The target is a ParA family protein from Enterococcus.

Target sequence: MVAKKYVIGNFKGGVGKSTCAQMLGFESAVNEGKRTLIIDLDMQGNTSDVMNLTHMNFTNEEGGGEGEPIVYENTVTDVLINNLPPKEAVYKVINNLYILPADMSFEMYDDWIKGQYNDSLSQFKYMKEKLEPLFDEFDVIYLDVPPSISVYSKSAMYIADWAIVVLQTQVKSMRNAMQYLEYMDFFVKEFDT

Starting nanobody, numbered sequentially along its chain: QVQLVESGGGLVQAGGSLRLSCTASGRNLRIALMAWFRQAPGKEREFLATVRFIKGTTYYMDSVKGRFTISRDKGKNTVYLQMDSLKPEDTAVYYCTAKTRRPPSRDYWGQGTQVTVSS

Predicted structure:
């Protein structure tokens, strides 16, 4: 069984994209009982932080305080750049919910992957191939990307089966979402994904 | 609560070397990683290198790999940036940043130290 894979995006930060990824991941894992993985592809690591906070809150000990935080010594950077097996950077947050975390070391990936491959499709295929061992281990995978058109978001679009576009009720957010949808349409036609 | 103090900046001739340091201070401070960024006038802030504090694993942008070396001293909560073979284009304000192990893990930033490389 191959995981259903979703990319969560919009062109602009501050639209609740990471919050949406967190809520969807929690819903899938807790209420639907699905083995759920969040892959954090945003070097700011906000989703990785919130998953750590979730872990501490749900693994509370004896009412005496918060649980211990997860130490993210292996991240998506190690998987993609240092050839670490991806399972070694996957951490259990709560029952059925897992994180492959990111931090600021992932800043280097854009320049690094462009040094490895001259063409965009090879760059996107590379990330898919490195993460592919995880696709049979989970029922659902959410890819959380930086709020921009970049190698990070494009690679996630190539990997994902579906896109989730985050909206707010403001006109500015609607325009940003329309631009993202237009780019996804271009991306599908250009890269047959 | 967490304060970062950079030092070691200054004026140097092209081809020279500088060593920057940055010390994090705060109560019950446990550092996950520290990193260096720089910002040249009129340009966006640029990531340079980071080091994880537990295992010491390092990561570098290609533009500085081989010339810059990041290292840390766990006991002092201090990160260093050894900059060799400096070029005029390395002229910038260099910023230290840190992320702690316990969430919420805010990015803490120093005020920066000026590095000027003359021809």
């Amino acid at each position: 069984m191959v995981a259903k894979k979703y990319v969560i995006g919009n062109f602009k930060g501050g639209v609740g994209k990471s919050t949406c990824a967190q809520m969807l991941g929690f819903e899938s894992a807790v209420n639907e009982g699905k083995r759920t993985l969040i892959i954090d592809l945003d070097m700011q690591g906000n989703t990785s932080d919130v998953m750590n906070l979730t872990h501490m809150n749900f693994t509370n000990e004896e009412g005496g305080g918060e649980g211990e935080p997860i130490v993210y010594e292996n991240t998506v950077t190690d998987v993609l750049i240092n050839n670490l097996p991806p399972k070694e950077a996957v951490y259990k947050v709560i029952n059925n919910l897992y994180i492959l975390p990111a931090d600021m070391s992932f800043e280097m990936y854009d320049d690094w992957i462009k040094g490895q491959y001259n063409d965009s499709l090879s760059q996107f295929k590379y990330m898919k191939e490195k993460l592919e061992p995880l696709f049979d281990e989970f029922d659902v995978i959410y890819l959380d990307v930086p709020p921009s058109i970049s190698v990070y978001s494009k690679s996630a679009m190539y990997i994902a089966d579906w896109a989730i576009v985050v909206l707010q009720t403001q006109v500015k957010s609607m325009r940003n979402a329309m631009q993202y949808l237009e780019y996804m349409d271009f991306f599908v036609k250009e890269f047959d994904t | 609560q967490v304060q970062l103090v950079e030092s070691g900046g200054g004026l140097v001739q092209a081809g020279g070397s500088l060593r920057l340091s940055c010390t994090a201070s705060g109560r019950n401070l446990r550092i996950a990683l520290m990193a260096w960024f720089r910002q040249a006038p009129g340009k966006e802030r640029e990531f340079l290198a980071t080091v994880r504090f537990i295992k010491g694993t390092t990561y570098y942008m290609d533009s500085v790999k081989g010339r810059f070396t990041i290292s840390r001293d766990k006991g002092k909560n201090t990160v260093y940036l050894q900059m060799d073979s400096l070029k005029p284009e390395d002229t910038a304000v260099y910023y230290c940043t840190a992320k702690t192990r316990r969430p919420p893990s805010r990015d803490y930033w120093g005020q920066g130290t000026q590095v000027t490389v003359s021809s």

All structures and binding effects here are computed estimates, and only experiments could confirm them.

The first variant pairs Pro104Ala with Ser105His in the binder's CDR3. Pro104 only grazes the target's Asp49, while Ser105 hydrogen bonds to it through the backbone. By the score, the pair is inferior to the starting design. Ala104 rests on the target's Met56 and His105 hydrogen bonds to Asn52, but the binder's Arg102 loses its salt bridge to Glu66 and Pro103 leaves Asn52. Disturbing these neighbours may cost more than the new contacts supply.

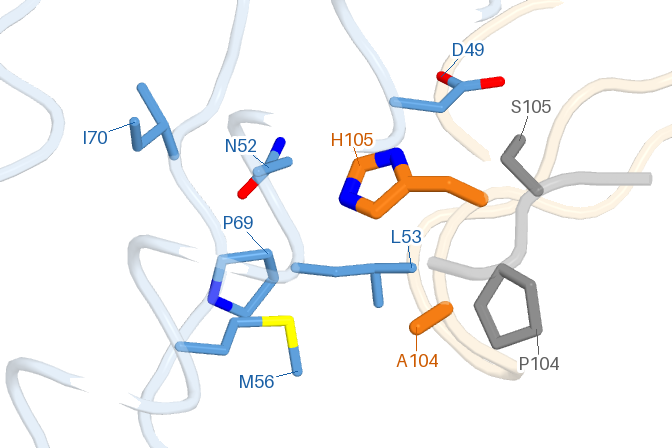
Pro104Ala and Ser105His near the target's Asp49, Asn52 and Met56, with old side chains gray, new ones orange and target residues blue. Dashes in these pictures mark polar contacts in a single prediction; the text goes by what most predictions agree on, which may be fewer bonds.

The starting sequence remains the working design. Pro103Leu replaces a CDR3 proline that lies against the target's helical Asn52, Leu53 and Met56. The edit is predicted to be severely damaging. Leucine keeps those partners and adds Pro69, yet the binder's Arg102 loses Glu66 and its Ser105 loses the bond to Asp49. Proline restricts the backbone, so it may help position the surrounding loop.

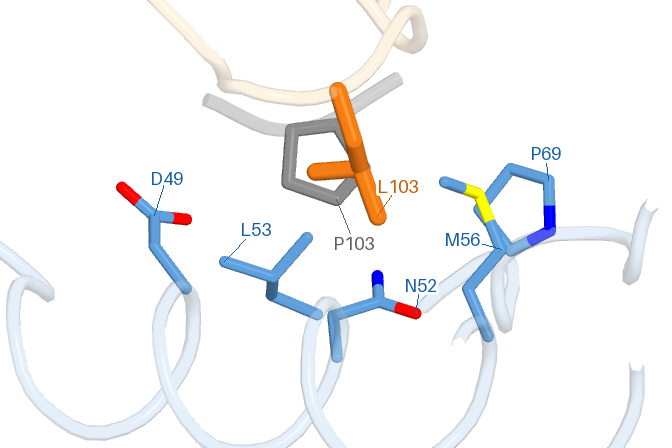
Pro103Leu beside the target's Asn52, Leu53, Met56 and Pro69.

Tyr59Trp enlarges a CDR2 residue that packs against the target's Thr77, Asp78, Ser105 and Met108 and hydrogen bonds to Asp78. This variant scores as inferior. Tryptophan extends to Ile81 and Asn82 but makes no hydrogen bond to Asp78, suggesting that extra surface does not replace a well-placed hydroxyl.

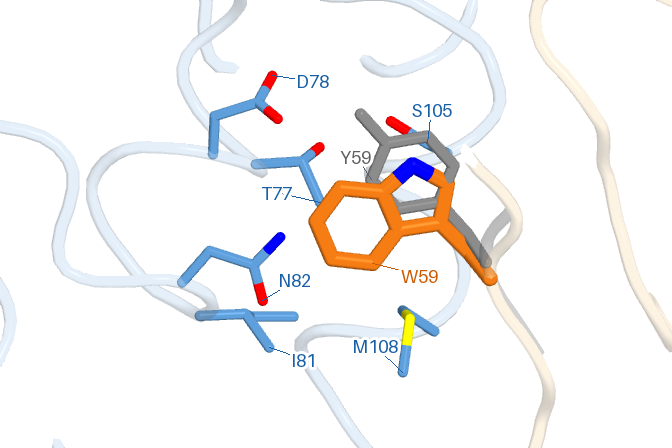
Tyr59Trp among the target's Thr77, Asp78, Ile81, Asn82 and Met108.

Leu33His in CDR1 comes together with Arg52Met in CDR2. Leu33 sits on the target's Asp103 and Met104. Arg52 forms a salt bridge with Asp103, touches Glu73, and hydrogen bonds to Thr75 and the Tyr72 backbone. The combination is far inferior by the score, and the model cannot place the binder reliably. Removing a positive charge from an acidic patch is a plausible cause, though a polar histidine beside Met104 could also contribute.

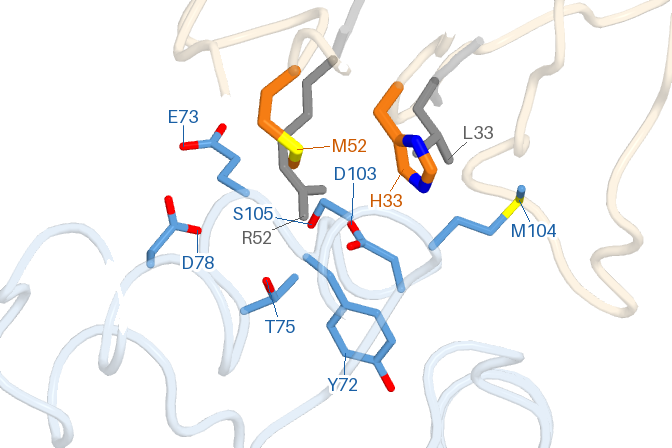
Leu33His and Arg52Met with the target's Glu73, Thr75, Asp103 and Met104.

Arg102Ser and Pro103Lys change adjacent CDR3 residues. The arginine touches the target's Met56 and pairs with Glu66 and Glu68, while the proline covers Asn52, Leu53 and Met56. The prediction is heavily damaging. Ser102 finds no lasting partner, and although Lys103 hydrogen bonds to the target's Asn57, the binder's Ser105 again loses Asp49. Lost charge pairing and a looser loop may both matter.

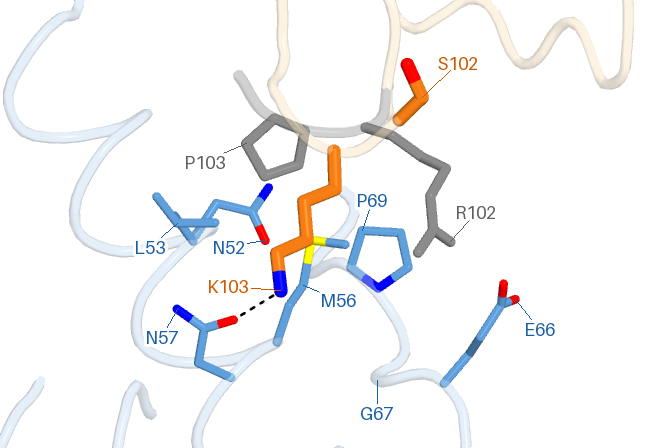
Arg102Ser and Pro103Lys near the target's Leu53, Met56, Asn57 and Glu66.

Pro103Arg, on its own, puts a long charged side chain where proline meets the target's Asn52, Leu53 and Met56. The score rates it far inferior to the working design. Arginine makes no stable contact, and the binder's Ser105 releases Asp49. A flexible, charged group seems a poor substitute on this partly hydrophobic surface.

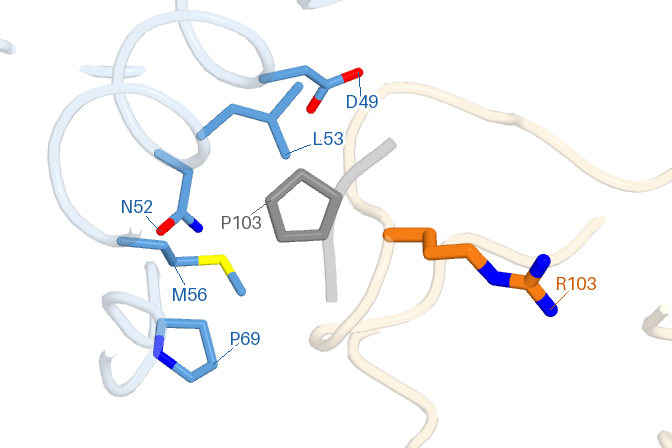
Pro103Arg with the target's Asp49, Asn52, Leu53 and Met56.

Another variant combines Pro103Arg with Leu33Ile, altering both the proline on the target's Asn52, Leu53 and Met56 and the leucine on Asp103 and Met104. The pair is predicted to be tolerated, with about the same score, and the working design stays unchanged. Ile33 keeps leucine's partners, while Arg103 only brushes Leu53 and Met56. The binder's Lys55 gains a salt bridge to Glu73, Tyr59 adds contacts with Ile81 and Asn82, and the bond from its Ser105 to Asp49 survives. These may compensate, but the contacts do not explain why Leu33Ile would offset the arginine's penalty.

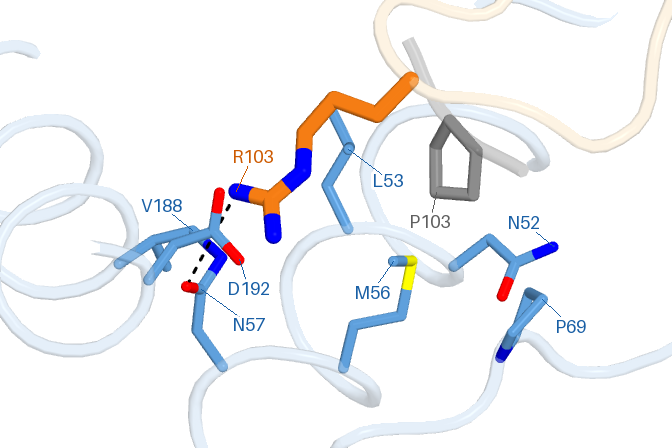
Pro103Arg, in the variant that also carries Leu33Ile, near the target's Asn52, Leu53 and Met56.

Tyr59Gly removes the ring that lies across the target's Thr77, Asp78, Ser105 and Met108. By the score, the result is inferior. Glycine hardly reaches Met108, and a new contact there from the binder's Phe47 apparently cannot make up the difference. Like tryptophan, glycine gives up the hydrogen bond to Asp78, and it sacrifices the packing too.

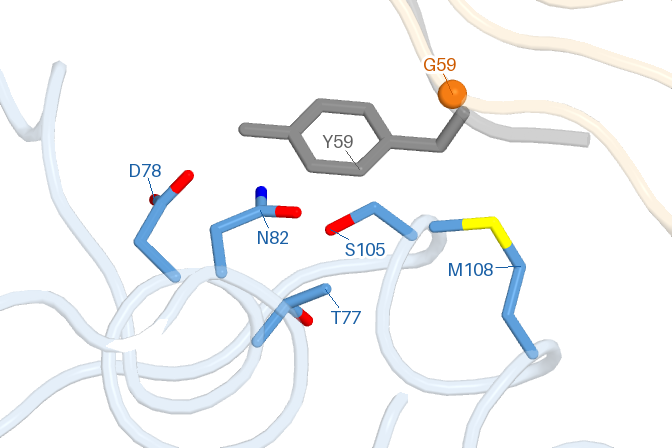
Tyr59Gly opposite the target's Thr77, Asp78, Ser105 and Met108.

With Pro103Gly, the proline facing the target's Asn52, Leu53 and Met56 becomes the most flexible residue. The edit is predicted to be very damaging. Glycine holds no contact, and the binder's Ser105 loses Asp49. That bond disappears in every Pro103 variant that scores poorly, which supports a role for proline in shaping the loop.

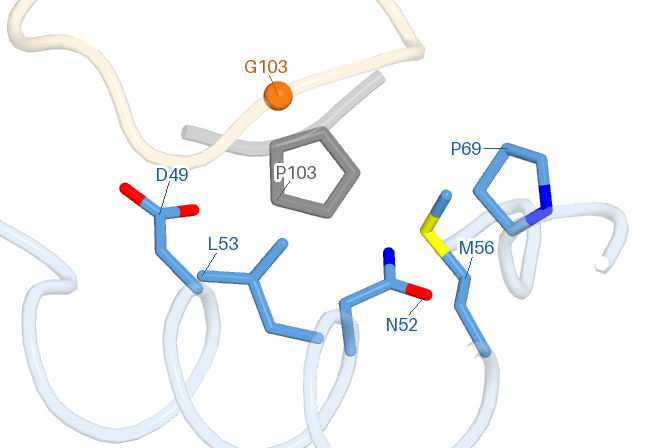
Pro103Gly facing the target's Asp49, Asn52, Leu53 and Met56.

Ala32Tyr in CDR1 is paired with Lys55Ser in CDR2. Ala32 scarcely touches the target's Glu73, whereas Lys55 packs against it and bonds to it through the backbone. This variant is superior by the score and becomes the working design. Tyr32 packs against the target's Tyr72 and Asp103, hydrogen bonding to the backbone of the former and to the latter, while Ser55 has no steady partner. The binder's Arg52 gives up its own bond to Tyr72, Phe37 reaches Met104, and Tyr59 adds Ile81 and Asn82. Tyrosine's combination of ring and hydroxyl is a plausible source of the gain, but neither edit is tested alone.

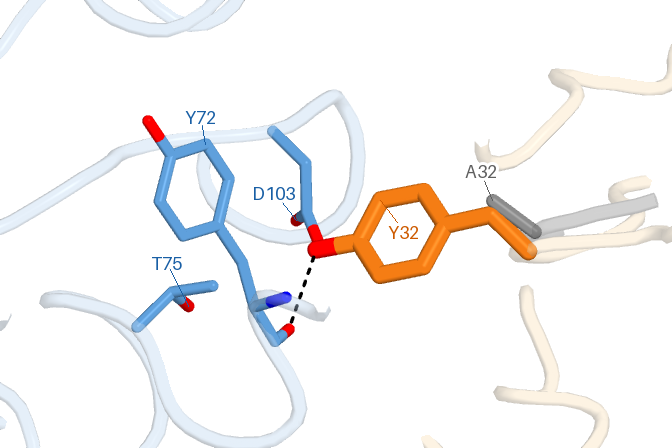
Ala32Tyr beside the target's Tyr72, Thr75 and Asp103.

Arg101Ile changes a CDR3 residue that makes only glancing contact with the target's Asn52 and Pro69. The edit is predicted to be advantageous and joins the working design. Isoleucine packs against Pro69 and Val71, and the binder's Ala35 regains contact with Met104. These two nonpolar loop residues probably suit a branched hydrocarbon better than a charged side chain.

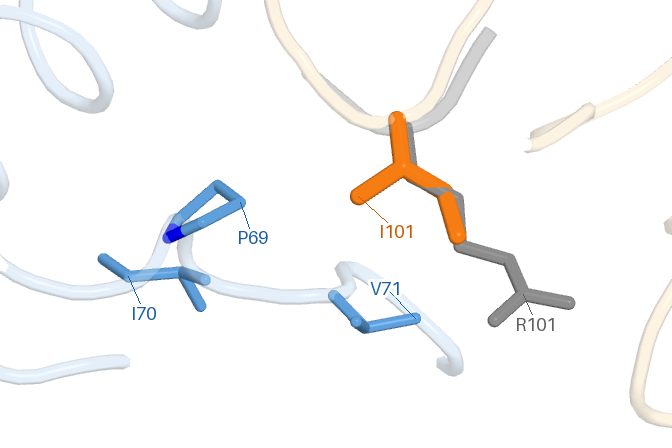
Arg101Ile next to the target's Pro69, Ile70 and Val71.

Arg52Trp replaces an arginine that now forms salt bridges with the target's Asp78 and Asp103 and hydrogen bonds to Thr75, Ser105 and the Glu73 backbone. The variant is far inferior by the score, and no reliable binding arrangement emerges. A bulky neutral ring presumably cannot satisfy this cluster of acidic and polar groups.

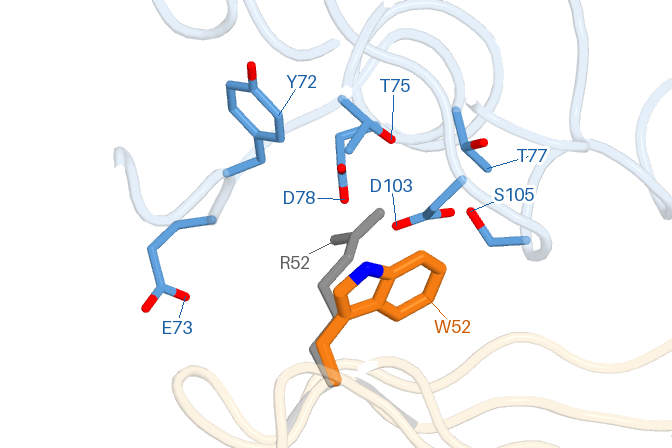
Arg52Trp, laid onto the earlier design's pose, among the target's Glu73, Thr75, Asp78 and Asp103.

Arg52Lys puts a different basic residue in place of the arginine bridging the target's Asp78 and Asp103. It is predicted to be tolerated, leaving the score about level, and is not carried forward. Lysine keeps the Asp103 salt bridge and bonds to the backbones of Tyr72 and Glu73. The binder's Ser55 gains a bond to Glu73, while Tyr59 loses Ile81 and Asn82. Positive charge here seems to matter more than arginine's exact network.

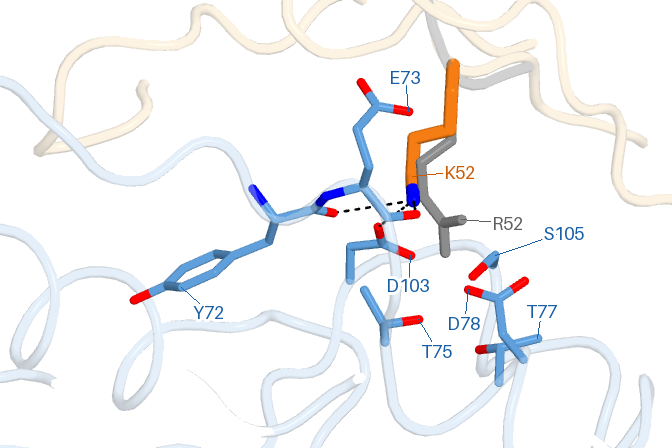
Arg52Lys with the target's Tyr72, Glu73, Asp78 and Asp103.

Leu33Val and Arg52Leu shorten the residue resting on the target's Asp103 and Met104 and replace the one paired with Asp78 and Asp103. Together they are predicted to be severely damaging, and the binder's placement becomes uncertain. Valine's share cannot be separated out, but every variant without a positive charge at binder position 52 shows this same loss of a dependable pose.

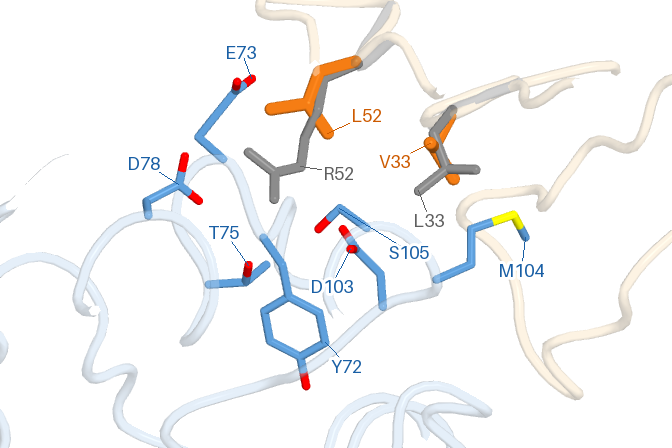
Leu33Val and Arg52Leu, laid onto the earlier design's pose, near the target's Asp78, Asp103 and Met104.

Leu33Ile, by itself, shifts the branch point of the side chain lying on the target's Asp103 and Met104. The score is essentially unchanged, and the working design keeps leucine. Isoleucine retains both contacts, and the binder's Lys99 adds a hydrogen bond to the Gln44 backbone. Either of these similarly sized hydrophobic residues appears to fit.

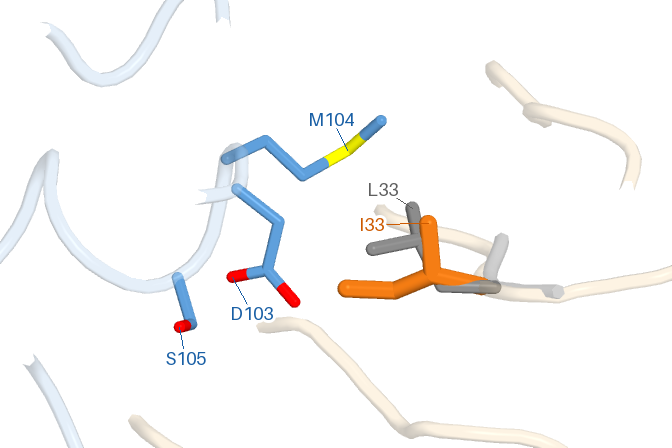
Leu33Ile beside the target's Asp103, Met104 and Ser105.

The best design overall carries Ala32Tyr, Lys55Ser and Arg101Ile. It is superior to the start by the score, and its interface is predicted with confidence.

Final sequence: QVQLVESGGGLVQAGGSLRLSCTASGRNLRIYLMAWFRQAPGKEREFLATVRFISGTTYYMDSVKGRFTISRDKGKNTVYLQMDSLKPEDTAVYYCTAKTIRPPSRDYWGQGTQVTVSS

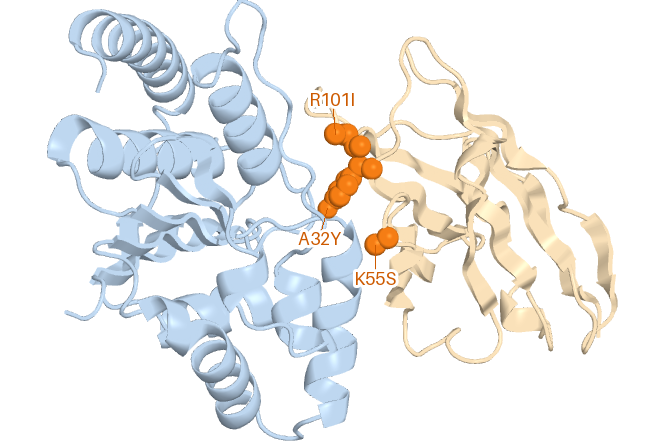
The final complex, with the target pale blue, the binder pale orange and the side chains that differ from the start as orange spheres.

Against this target, the predictions favor a positive charge at binder position 52, either arginine or lysine, directed at the acidic patch around the target's Asp103. They favor tyrosine at binder position 59, where it both packs and hydrogen bonds to Asp78, and leucine or isoleucine at position 33 against the target's Met104. Tyrosine at binder position 32, reaching the target's Tyr72 and Asp103, is also favored, though the evidence comes only in company with Ser55.

In CDR3, the predictions favor isoleucine at position 101 against the target's Pro69 and Val71, and proline at 103 against Leu53 and Met56. The binder's Arg102 pairs with the target's Glu66 and seems worth keeping, although it is never changed alone. The changes to avoid are neutral residues at binder position 52, tryptophan or glycine at 59 and, with one unexplained exception, replacement of Pro103. Added contacts appear to offer little when they come at the expense of existing salt bridges and hydrogen bonds.